The target was the DUF3168 domain-containing protein from Stakelama marina.

Target sequence: MSASVGQAGAPELRFPVDWETLTPLPYRDPPKITSQMTDFVGREILTGGCSRPTKVNGHRELRVDVAVLLSADAEIRATVPHAVHCPTVEQFTAGLVTTFARNNLKADPGAAAGWYRATVVYVWDN

Starting binder sequence: SDEEAIRRARALVDRLFDKVLRIAQSGKYSKSDIREIRSLLRQIERLGRNPAVRALLRQYRSELRFVRMLLRLGFFEGGYR

In silico complex, binder last:
Amino acid sequence: MSASVGQAGAPELRFPVDWETLTPLPYRDPPKITSQMTDFVGREILTGGCSRPTKVNGHRELRVDVAVLLSADAEIRATVPHAVHCPTVEQFTAGLVTTFARNNLKADPGAAAGWYRATVVYVWDN
Amino acid sequence: SDEEAIRRARALVDRLFDKVLRIAQSGKYSKSDIREIRSLLRQIERLGRNPAVRALLRQYRSELRFVRMLLRLGFFEGGYR
């Protein structure tokens, strides 16, 4: 049991080396980030030692990437959030990705086994 | 039987995740929705005392942990101001 899938070694789950080269997670219906999700993340940022959202064109945003390991059957085997120095937000985002992907990944023409990237962007209007 | 317990646990898990997904996507919830989520989690925990069910529930460990985190951190309560 040593077959590698994408950038991962067979007997262990590893962080991908290059986040930017990961294939986007192939959602059938792309999820929407609701205000409830955004407000929750905003609260956790204010109460934690988190990186502040980046100011972009008159609003603030926080991008959280999640690496997702898919089996050949398009089942999620693992998630690894890219660190943003806010463990609660990292865990929340990984859980959202898993929830969004449940029964919602393109299986035809069959997603290749391997690591994918799911990106969630939280946006606050100021 | 173990088979019946497994079928029951799977049904509870499906109901739980469907409800969580619906709330997350709509942003709308009721107090009864939250009570049902808590009740479903308790029922799943009780069934998890059966080793055969525990083996099934291992497949959903991260998802169940996520729902517990949402409850603990007040995600379903909204209104953080």
């Amino acid at each position: 049991m040593s077959a590698s899938v994408g950038q991962a070694g067979a007997p262990e789950l590893r962080f991908p080396v290059d986040w930017e080269t990961l294939t986007p997670l192939p959602y059938r219906d792309p999820p929407k980030i609701t205000s409830q999700m955004t407000d929750f993340v905003g609260r956790e940022i204010l109460t934690g030692g988190c990186s502040r959202p980046t100011k972009v064109n008159g609003h603030r945003e926080l991008r959280v990437d999640v690496a997702v390991l898919l089996s050949a059957d398009a089942e999620i085997r693992a998630t690894v959030p890219h660190a943003v120095h806010c463990p609660t937000v990292e865990q929340f985002t990984a859980g959202l990705v898993t929830t969004f992907a449940r029964n919602n990944l393109k299986a035809d023409p069959g997603a290749a086994a391997g690591w994918y990237r799911a990106t969630v962007v939280y946006v606050w209007d100021n | 039987s173990d088979e019946e317990a497994i079928r029951r646990a799977r049904a509870l898990v499906d109901r739980l995740f469907d409800k969580v997904l619906r709330i997350a996507q709509s942003g709308k919830y009721s107090k009864s929705d939250i009570r049902e989520i808590r009740s479903l989690l308790r029922q799943i925990e009780r069934l998890g005392r059966n080793p055969a069910v525990r083996a099934l529930l291992r497949q959903y460990r991260s998802e169940l942990r996520f729902v517990r985190m949402l409850l603990r951190l007040g995600f379903f309560e909204g209104g953080y101001r």

Every structure and binding outcome described here was computed, and nothing was measured experimentally.

## Mutant 1

L21E+Q59K+M69F+L73R appeared to leave predicted affinity for the target higher. On binder helix 1, E21 kept the leucine's contact with target T99 and added a salt bridge to R102. On helix 3, F69 extended the methionine's hold on target Q91 and F92 to F40 and T88. R73 still lay against target F40, while forming a salt bridge with E44 and a backbone hydrogen bond with R43. K59 made no lasting contact. Complementary charges and a broader aromatic surface probably helped, and this became the parent sequence.

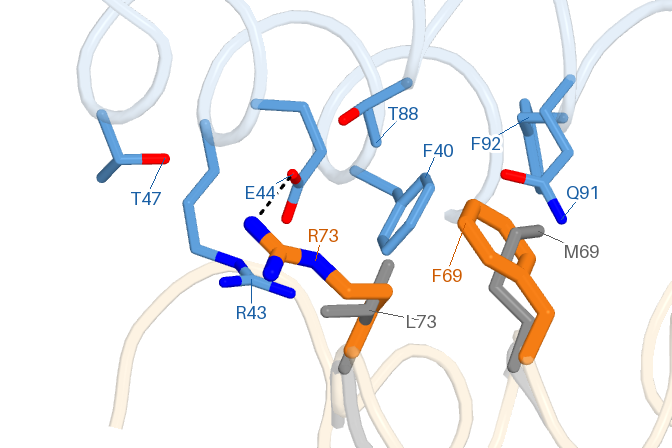
M69F and L73R near target F40, R43, E44, T88, Q91 and F92, with old side chains in gray, new ones in orange and target residues in blue. Here and below, any dashes link polar atoms that lie close in one sampled model; the text goes by what most predictions agree on, which may be fewer bonds.

## Mutant 2

Our calculations indicated that A24S+K28S+F66V+L70E strongly disfavored complex formation, and no reliable binding arrangement emerged. In the parent, F66 covered target F92, G95 and L96, and L70 also touched F92. Shrinking one and charging the other plausibly spoiled this hydrophobic patch. Binder A24 had only grazed the target, and K28 had no consistent contact.

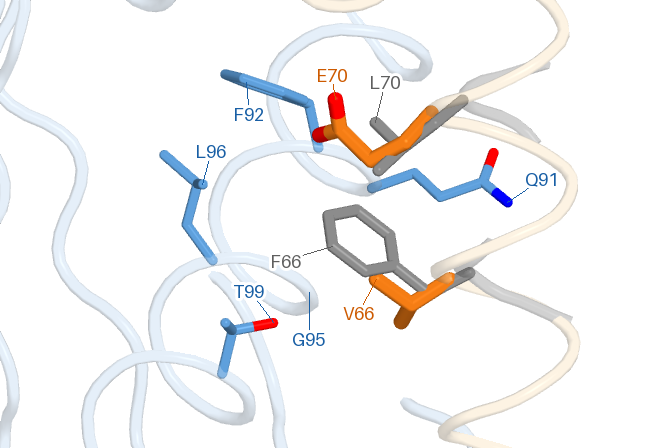
F66V and L70E laid onto the parent's pose, near target F92, G95 and L96.

## Mutant 3

The predicted outcome of E63F+F66Y+F69E+F75Y was a large loss of binding. The binder docked differently: F63 left target T98 for L69 and G114, Y66 met V17 and W115, and Y75, on helix 4, also met V17. Binder E69 found no partner. Replacing the phenylalanines around target F92 with more polar residues may have made the original site unattractive.

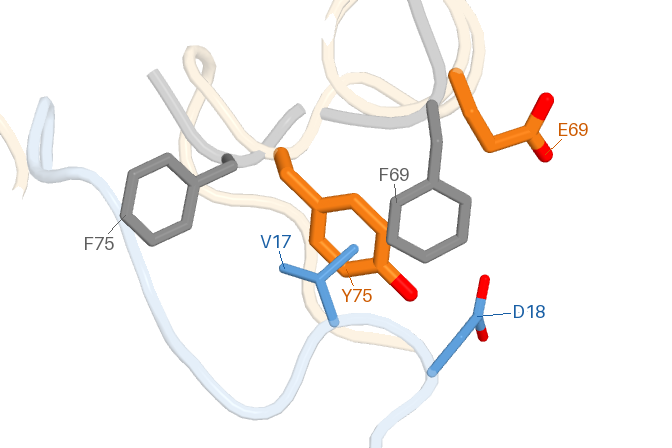
F75Y and F69E near target V17 and D18, with the old binder laid onto the new pose.

## Mutant 4

E21Y+F75L seemed to leave predicted affinity far lower, with no trustworthy pose. Tyrosine could not supply the charge that binder E21 had paired with target R102. Leucine offered less surface than F75, which had nestled among target Q36, M37, F40 and F92. Either swap could have been responsible.

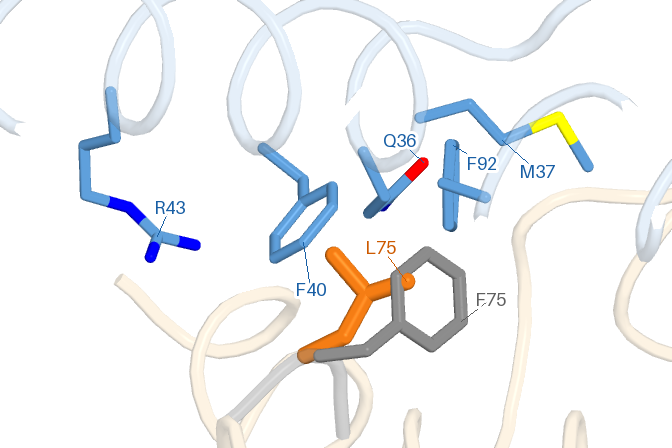
F75L beside target Q36, M37, F40 and F92.

## Mutant 5

Calculations indicated that D14E+F69W+R73D+F75M strongly disfavored the complex. The pose shifted, and binder E14 only brushed target R102, where D14 had made a salt bridge. W69 kept the phenylalanine's partners, and D73 paired with target R43 instead of E44. M75 retained only Q36, so the missing contact with target F40 and F92 may have mattered.

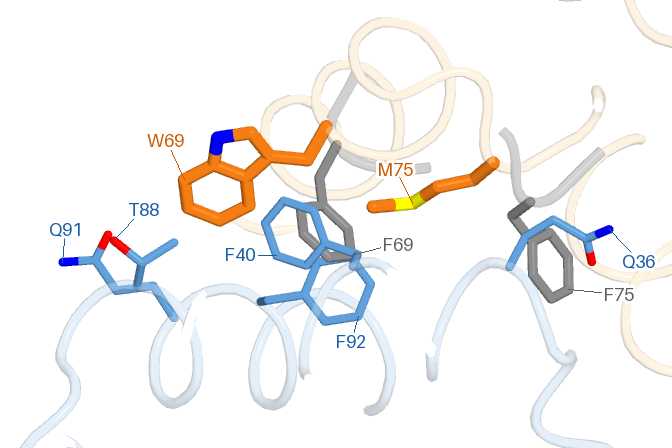
F69W and F75M near target Q36, F40, T88, Q91 and F92, with the old binder laid onto the new pose.

## Mutant 6

The outcome of A24L+A55P was a predicted gain in binding. On helix 1, A24 had scarcely reached target T34 and M37, whereas leucine settled against M37, L96 and T99, apparently filling unused hydrophobic space. P55 made no lasting contact, though an indirect effect remained possible. Binder K59 gained a salt bridge to target E75, while binder F75 lost its M37 contact and its backbone hydrogen bond to Q36. Both swaps entered the parent sequence.

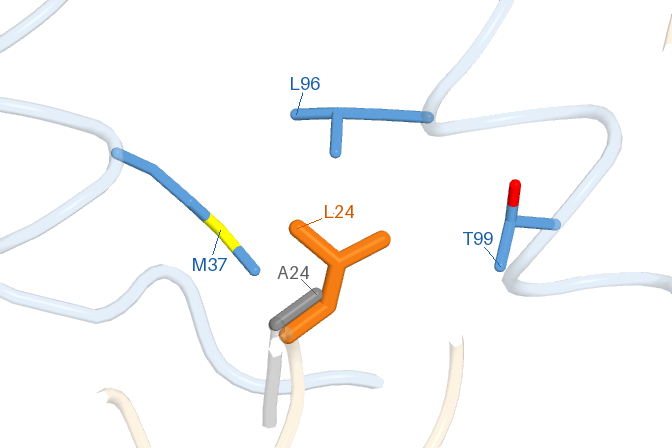
A24L beside target M37, L96 and T99.

## Mutant 7

F17L+L57M+F66V+R73A appeared to leave modelled affinity much lower. Binder V66 touched only target G95, giving up F92 and L96, probably because valine was too short. A73 stayed against target F40 but lost the E44 salt bridge. L17 preserved the contact with target R102, and position 57 remained unengaged.

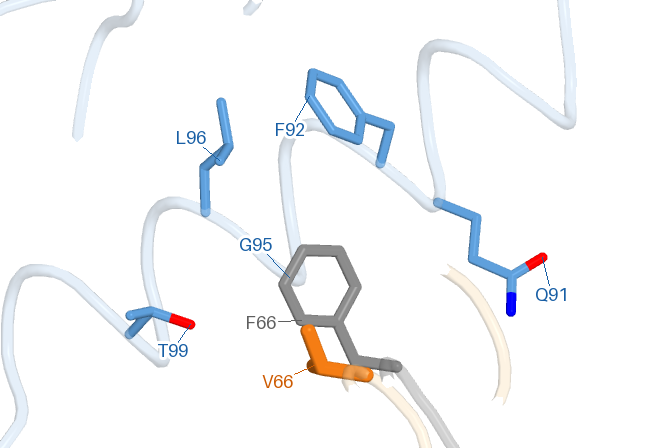
F66V near target F92, G95 and L96.

## Mutant 8

Our calculations indicated that F17L+S30T+Y60N+F66L disfavored complex formation. Binder L66 reached target F92 and G95 but missed L96, suggesting that leucine only partly replaced the ring. Binder L24 also lost target T99, although S62 picked up T98. L17 stayed against target R102, and positions 30 and 60 had no regular partners before or after.

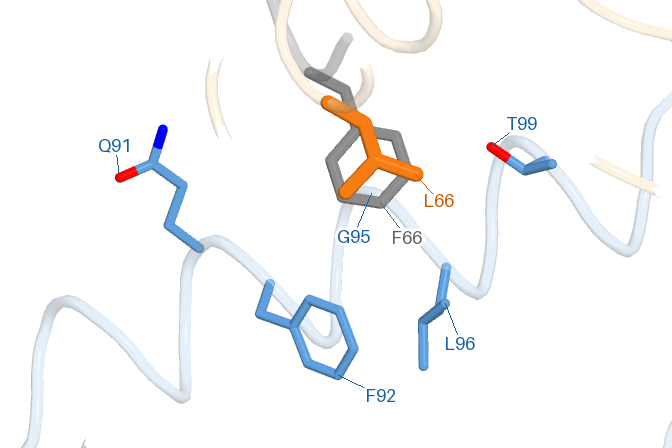
F66L near target F92, G95 and L96.

## Mutant 9

The computed outcome of E21D+I23P+L24A+F66L was a large loss of binding. The shorter binder D21 hardly reached target T99 or R102, and the salt bridges from D14 and D18 to R102 vanished too. A24 gave up the leucine's hydrophobic contacts, and L66 again missed target L96. P23 lost a faint contact with target Q36 and may have distorted helix 1, since proline lacks a backbone NH.

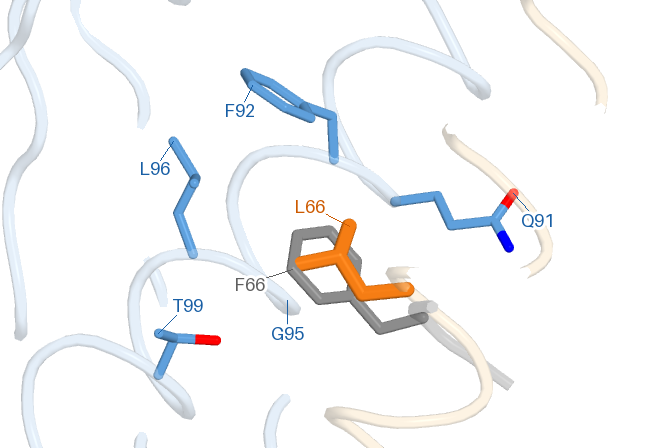
F66L beside target Q91, F92, G95, L96 and T99.

## Mutant 10

E21Y+F66W+R73Y+F75L seemed to leave predicted affinity far lower. Binder W66 kept the phenylalanine's contacts, added target T99 and hydrogen-bonded to the backbone of Q91 and F92. However, Y21 and Y73, while still touching the target, gave up the salt bridges to R102 and E44. Binder L75 remained against target F40 and F92, and L24 lost T99. The lost charge pairs may have outweighed the new contacts, or tryptophan may have fitted poorly.

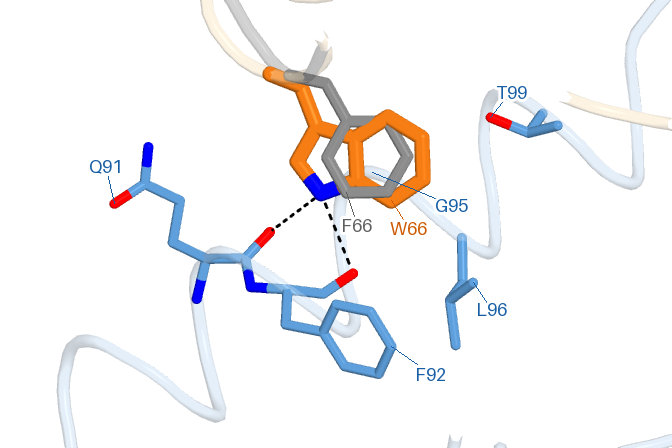
F66W near target Q91, F92, G95, L96 and T99.

## Mutant 11

Calculations indicated that F17L+Y29H+S62R+R81Q favored complex formation. On helix 3, S62 had lacked a partner, but arginine reached the backbone of target R77, in a strand, and hydrogen-bonded to it. In a binder loop, H29 turned the tyrosine's glancing contact with target Q36 into a hydrogen bond. L17 stayed against target R102, Q81 made no lasting contact, and binder K59 lost its salt bridge to E75. The new hydrogen bonds were a plausible source of the gain, and this mutant became the parent sequence.

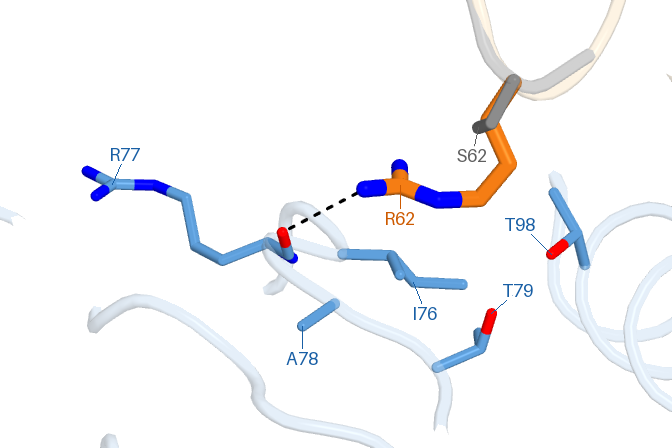
S62R beside target I76, R77, A78, T79 and T98.

## Mutant 12

The predicted outcome of L17E+F75Q was a loss of binding, even though binder E17 added a salt bridge to target R102. Q75 still touched target F40 and F92 and made a backbone hydrogen bond with Q36, but a polar amide probably suited those rings less well than phenylalanine. Binder L24 also lost target M37, and H29 lost its hydrogen bond.

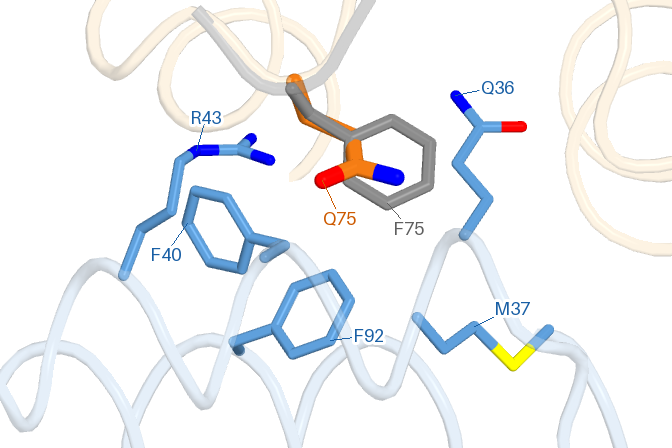
F75Q near target Q36, F40 and F92.

## Mutant 13

D14E+F66L+R73E+F75I appeared to leave computed affinity much lower. Binder E73 put a negative charge near target E44, presumably turning attraction into repulsion. E14, L66 and I75 kept their predecessors' partners, but binder L24 lost target L96 and T99, and F69 lost Q91, suggesting a looser hydrophobic fit.

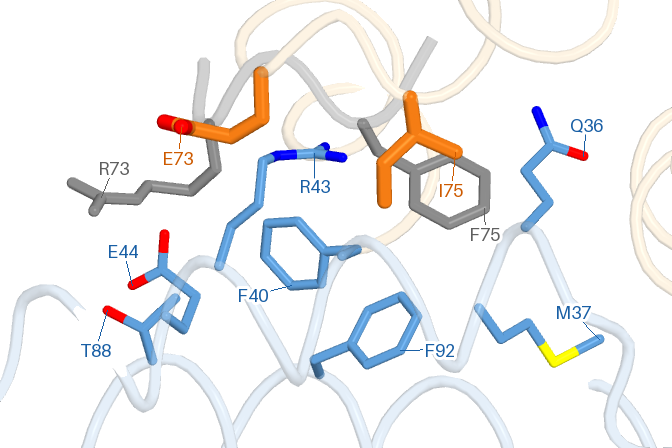
F75I and R73E near target Q36, F40, E44 and F92.

## Mutant 14

Our calculations indicated that D18W+L24Q+K59R+F69E strongly disfavored the complex. Binder W18 gave up the salt bridge to target R102, and Q24 kept M37 and T99 but lost L96. E69 shed all the phenylalanine's contacts, as might be expected of a carboxylate facing target F40 and F92. A salt bridge from binder R59 to target E75 did not compensate.

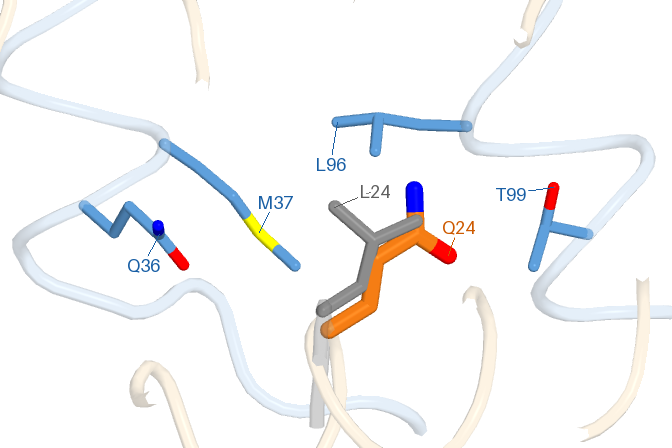
L24Q beside target M37, L96 and T99.

## Mutant 15

The outcome of L17F+K59Y+R62L+R73N was no real change in predicted binding, and the parent sequence was retained. Binder Y59 leaned on and hydrogen-bonded to target E75, which lysine had only skimmed. L62 traded the hydrogen bond to target R77 for contact with A78. N73 kept target F40 but lost T88 and E44, while F17 stayed against R102. Gains and losses may have cancelled, and neither arginine seemed indispensable.

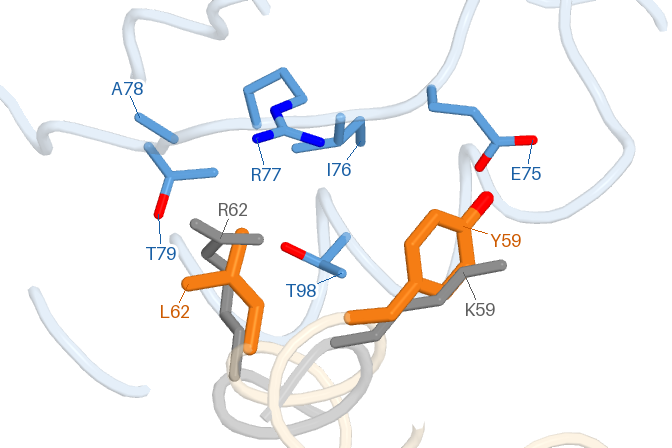
R62L and K59Y near target E75, R77 and A78.

## Mutant 16

G27Y+F75L seemed to leave predicted affinity lower. In a binder loop, Y27 met target S35, where glycine had grazed T34 and Q36. L75 kept the phenylalanine's partners. Binder I23 and L24 gained backbone hydrogen bonds, but L24 lost target M37 and T99. Either the bulkier loop residue or the smaller side chain at 75 might have unseated it.

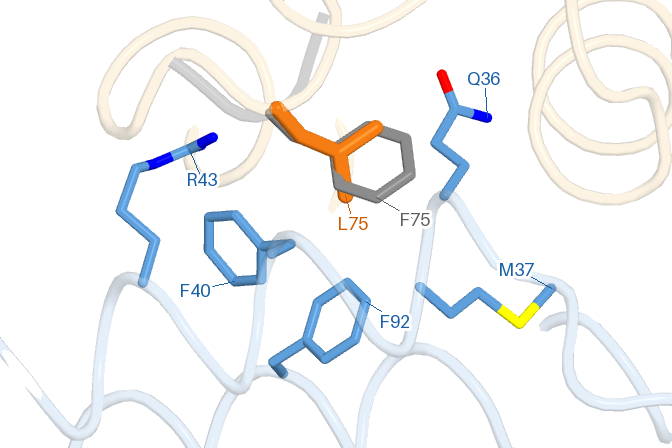
F75L near target Q36, M37, F40 and F92.

## Mutant 17

Calculations indicated that D14N+L24N+F66Y+F75H strongly disfavored complex formation, leaving no dependable pose. Binder N14 removed a charge that had paired with target R102. The other swaps put polar groups where the parent had met target M37, F40, F92 and L96, which would probably make that surface costly to bury.

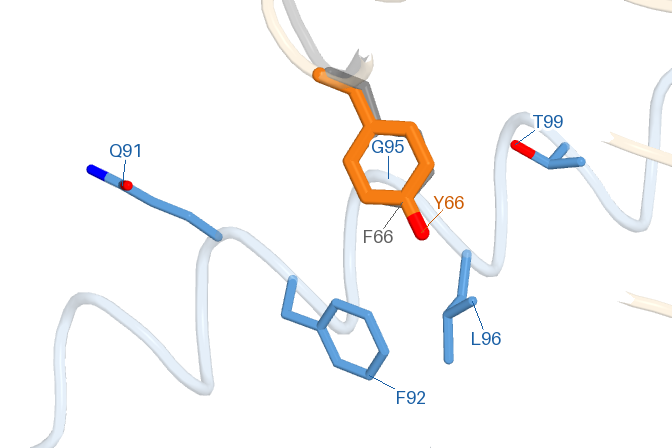
F66Y laid onto the parent's pose, near target F92, G95 and L96.

## Mutant 18

The modelled outcome of R62Q+E63A+R73L+F75L was a loss of binding. Binder Q62 exchanged target R77 for contact with A78 and a hydrogen bond to T79. A63 scarcely reached target T98, L73 lost E44 and only brushed F40 and T88, and L75 lost Q36. Binder F69 also let go of target F40, and L24 of M37, so thinner coverage of this surface was a likely cause.

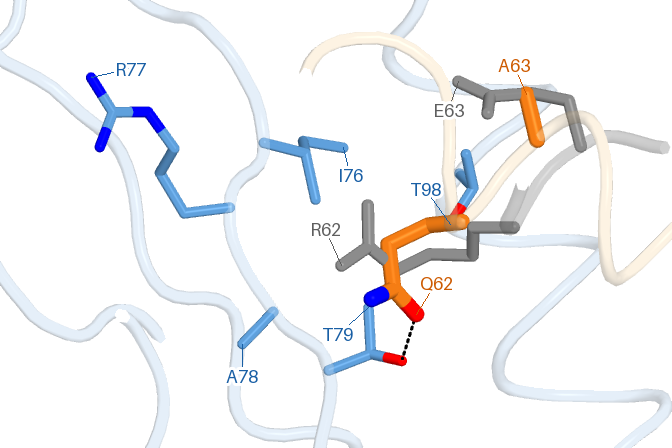
R62Q and E63A near target R77, A78, T79 and T98.

## Mutant 19

L17A+R62N+F66I+F69L appeared to leave predicted affinity lower. Binder A17 still touched target R102, but N62 lost the hydrogen bond to R77 and merely skirted T79 and T98. I66 kept only target G95, and L69 lost T88. The smaller aliphatic side chains probably covered less of the surface than the rings had.

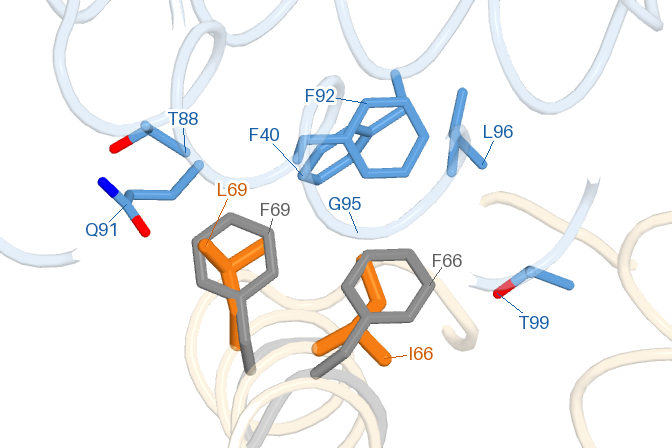
F69L and F66I near target F40, T88, Q91, F92, G95 and L96.

## Final design and target preferences

The best design was mutant 11, which carried F17L+L21E+A24L+Y29H+A55P+Q59K+S62R+M69F+L73R+R81Q. It was predicted to bind far better than the starting binder, with a confidently modelled interface.

Final binder sequence: SDEEAIRRARALVDRLLDKVERILQSGKHSKSDIREIRSLLRQIERLGRNPAVRPLLRKYRRELRFVRFLLRRGFFEGGYQ

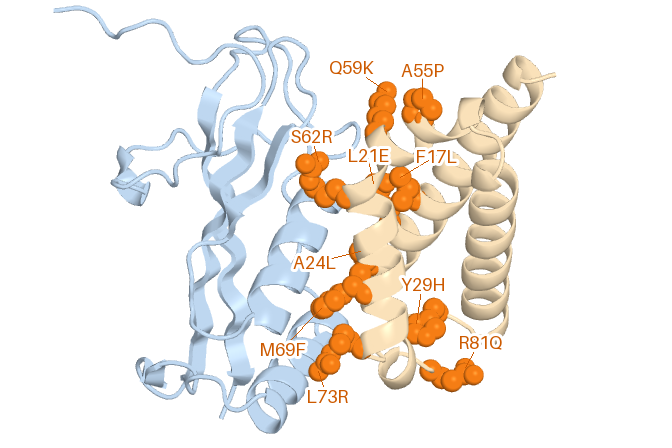
The whole final complex, with the target in pale blue, the binder in pale orange and side chains that differ from the start as orange spheres.

Because swaps always came in groups, the preference at each position was an inference. The predictions favored hydrophobic coverage of target M37, F40, F92, G95 and L96, supplied by phenylalanine at binder positions 66, 69 and 75 and leucine at 24 and 70. Every mutant that replaced one of these, once in place, fared worse, including those using tryptophan.

Around that core, the predictions favored acidic binder residues at 14, 18 and 21 facing target R102, with glutamate reaching better than aspartate at 21. Leucine or phenylalanine served at 17, and binder E63 rested against target T98. The best design also had R73 opposite target E44, R62 reaching the R77 backbone and H29 bonding to Q36, although both arginines could be replaced when other swaps came with them.

The predictions argued against small or polar side chains in the hydrophobic core, especially glutamate at binder position 69, and against a negative charge beside target E44 or stripping acidic partners from R102. Extra hydrogen bonds and salt bridges at the rim did not rescue mutants that had weakened the core.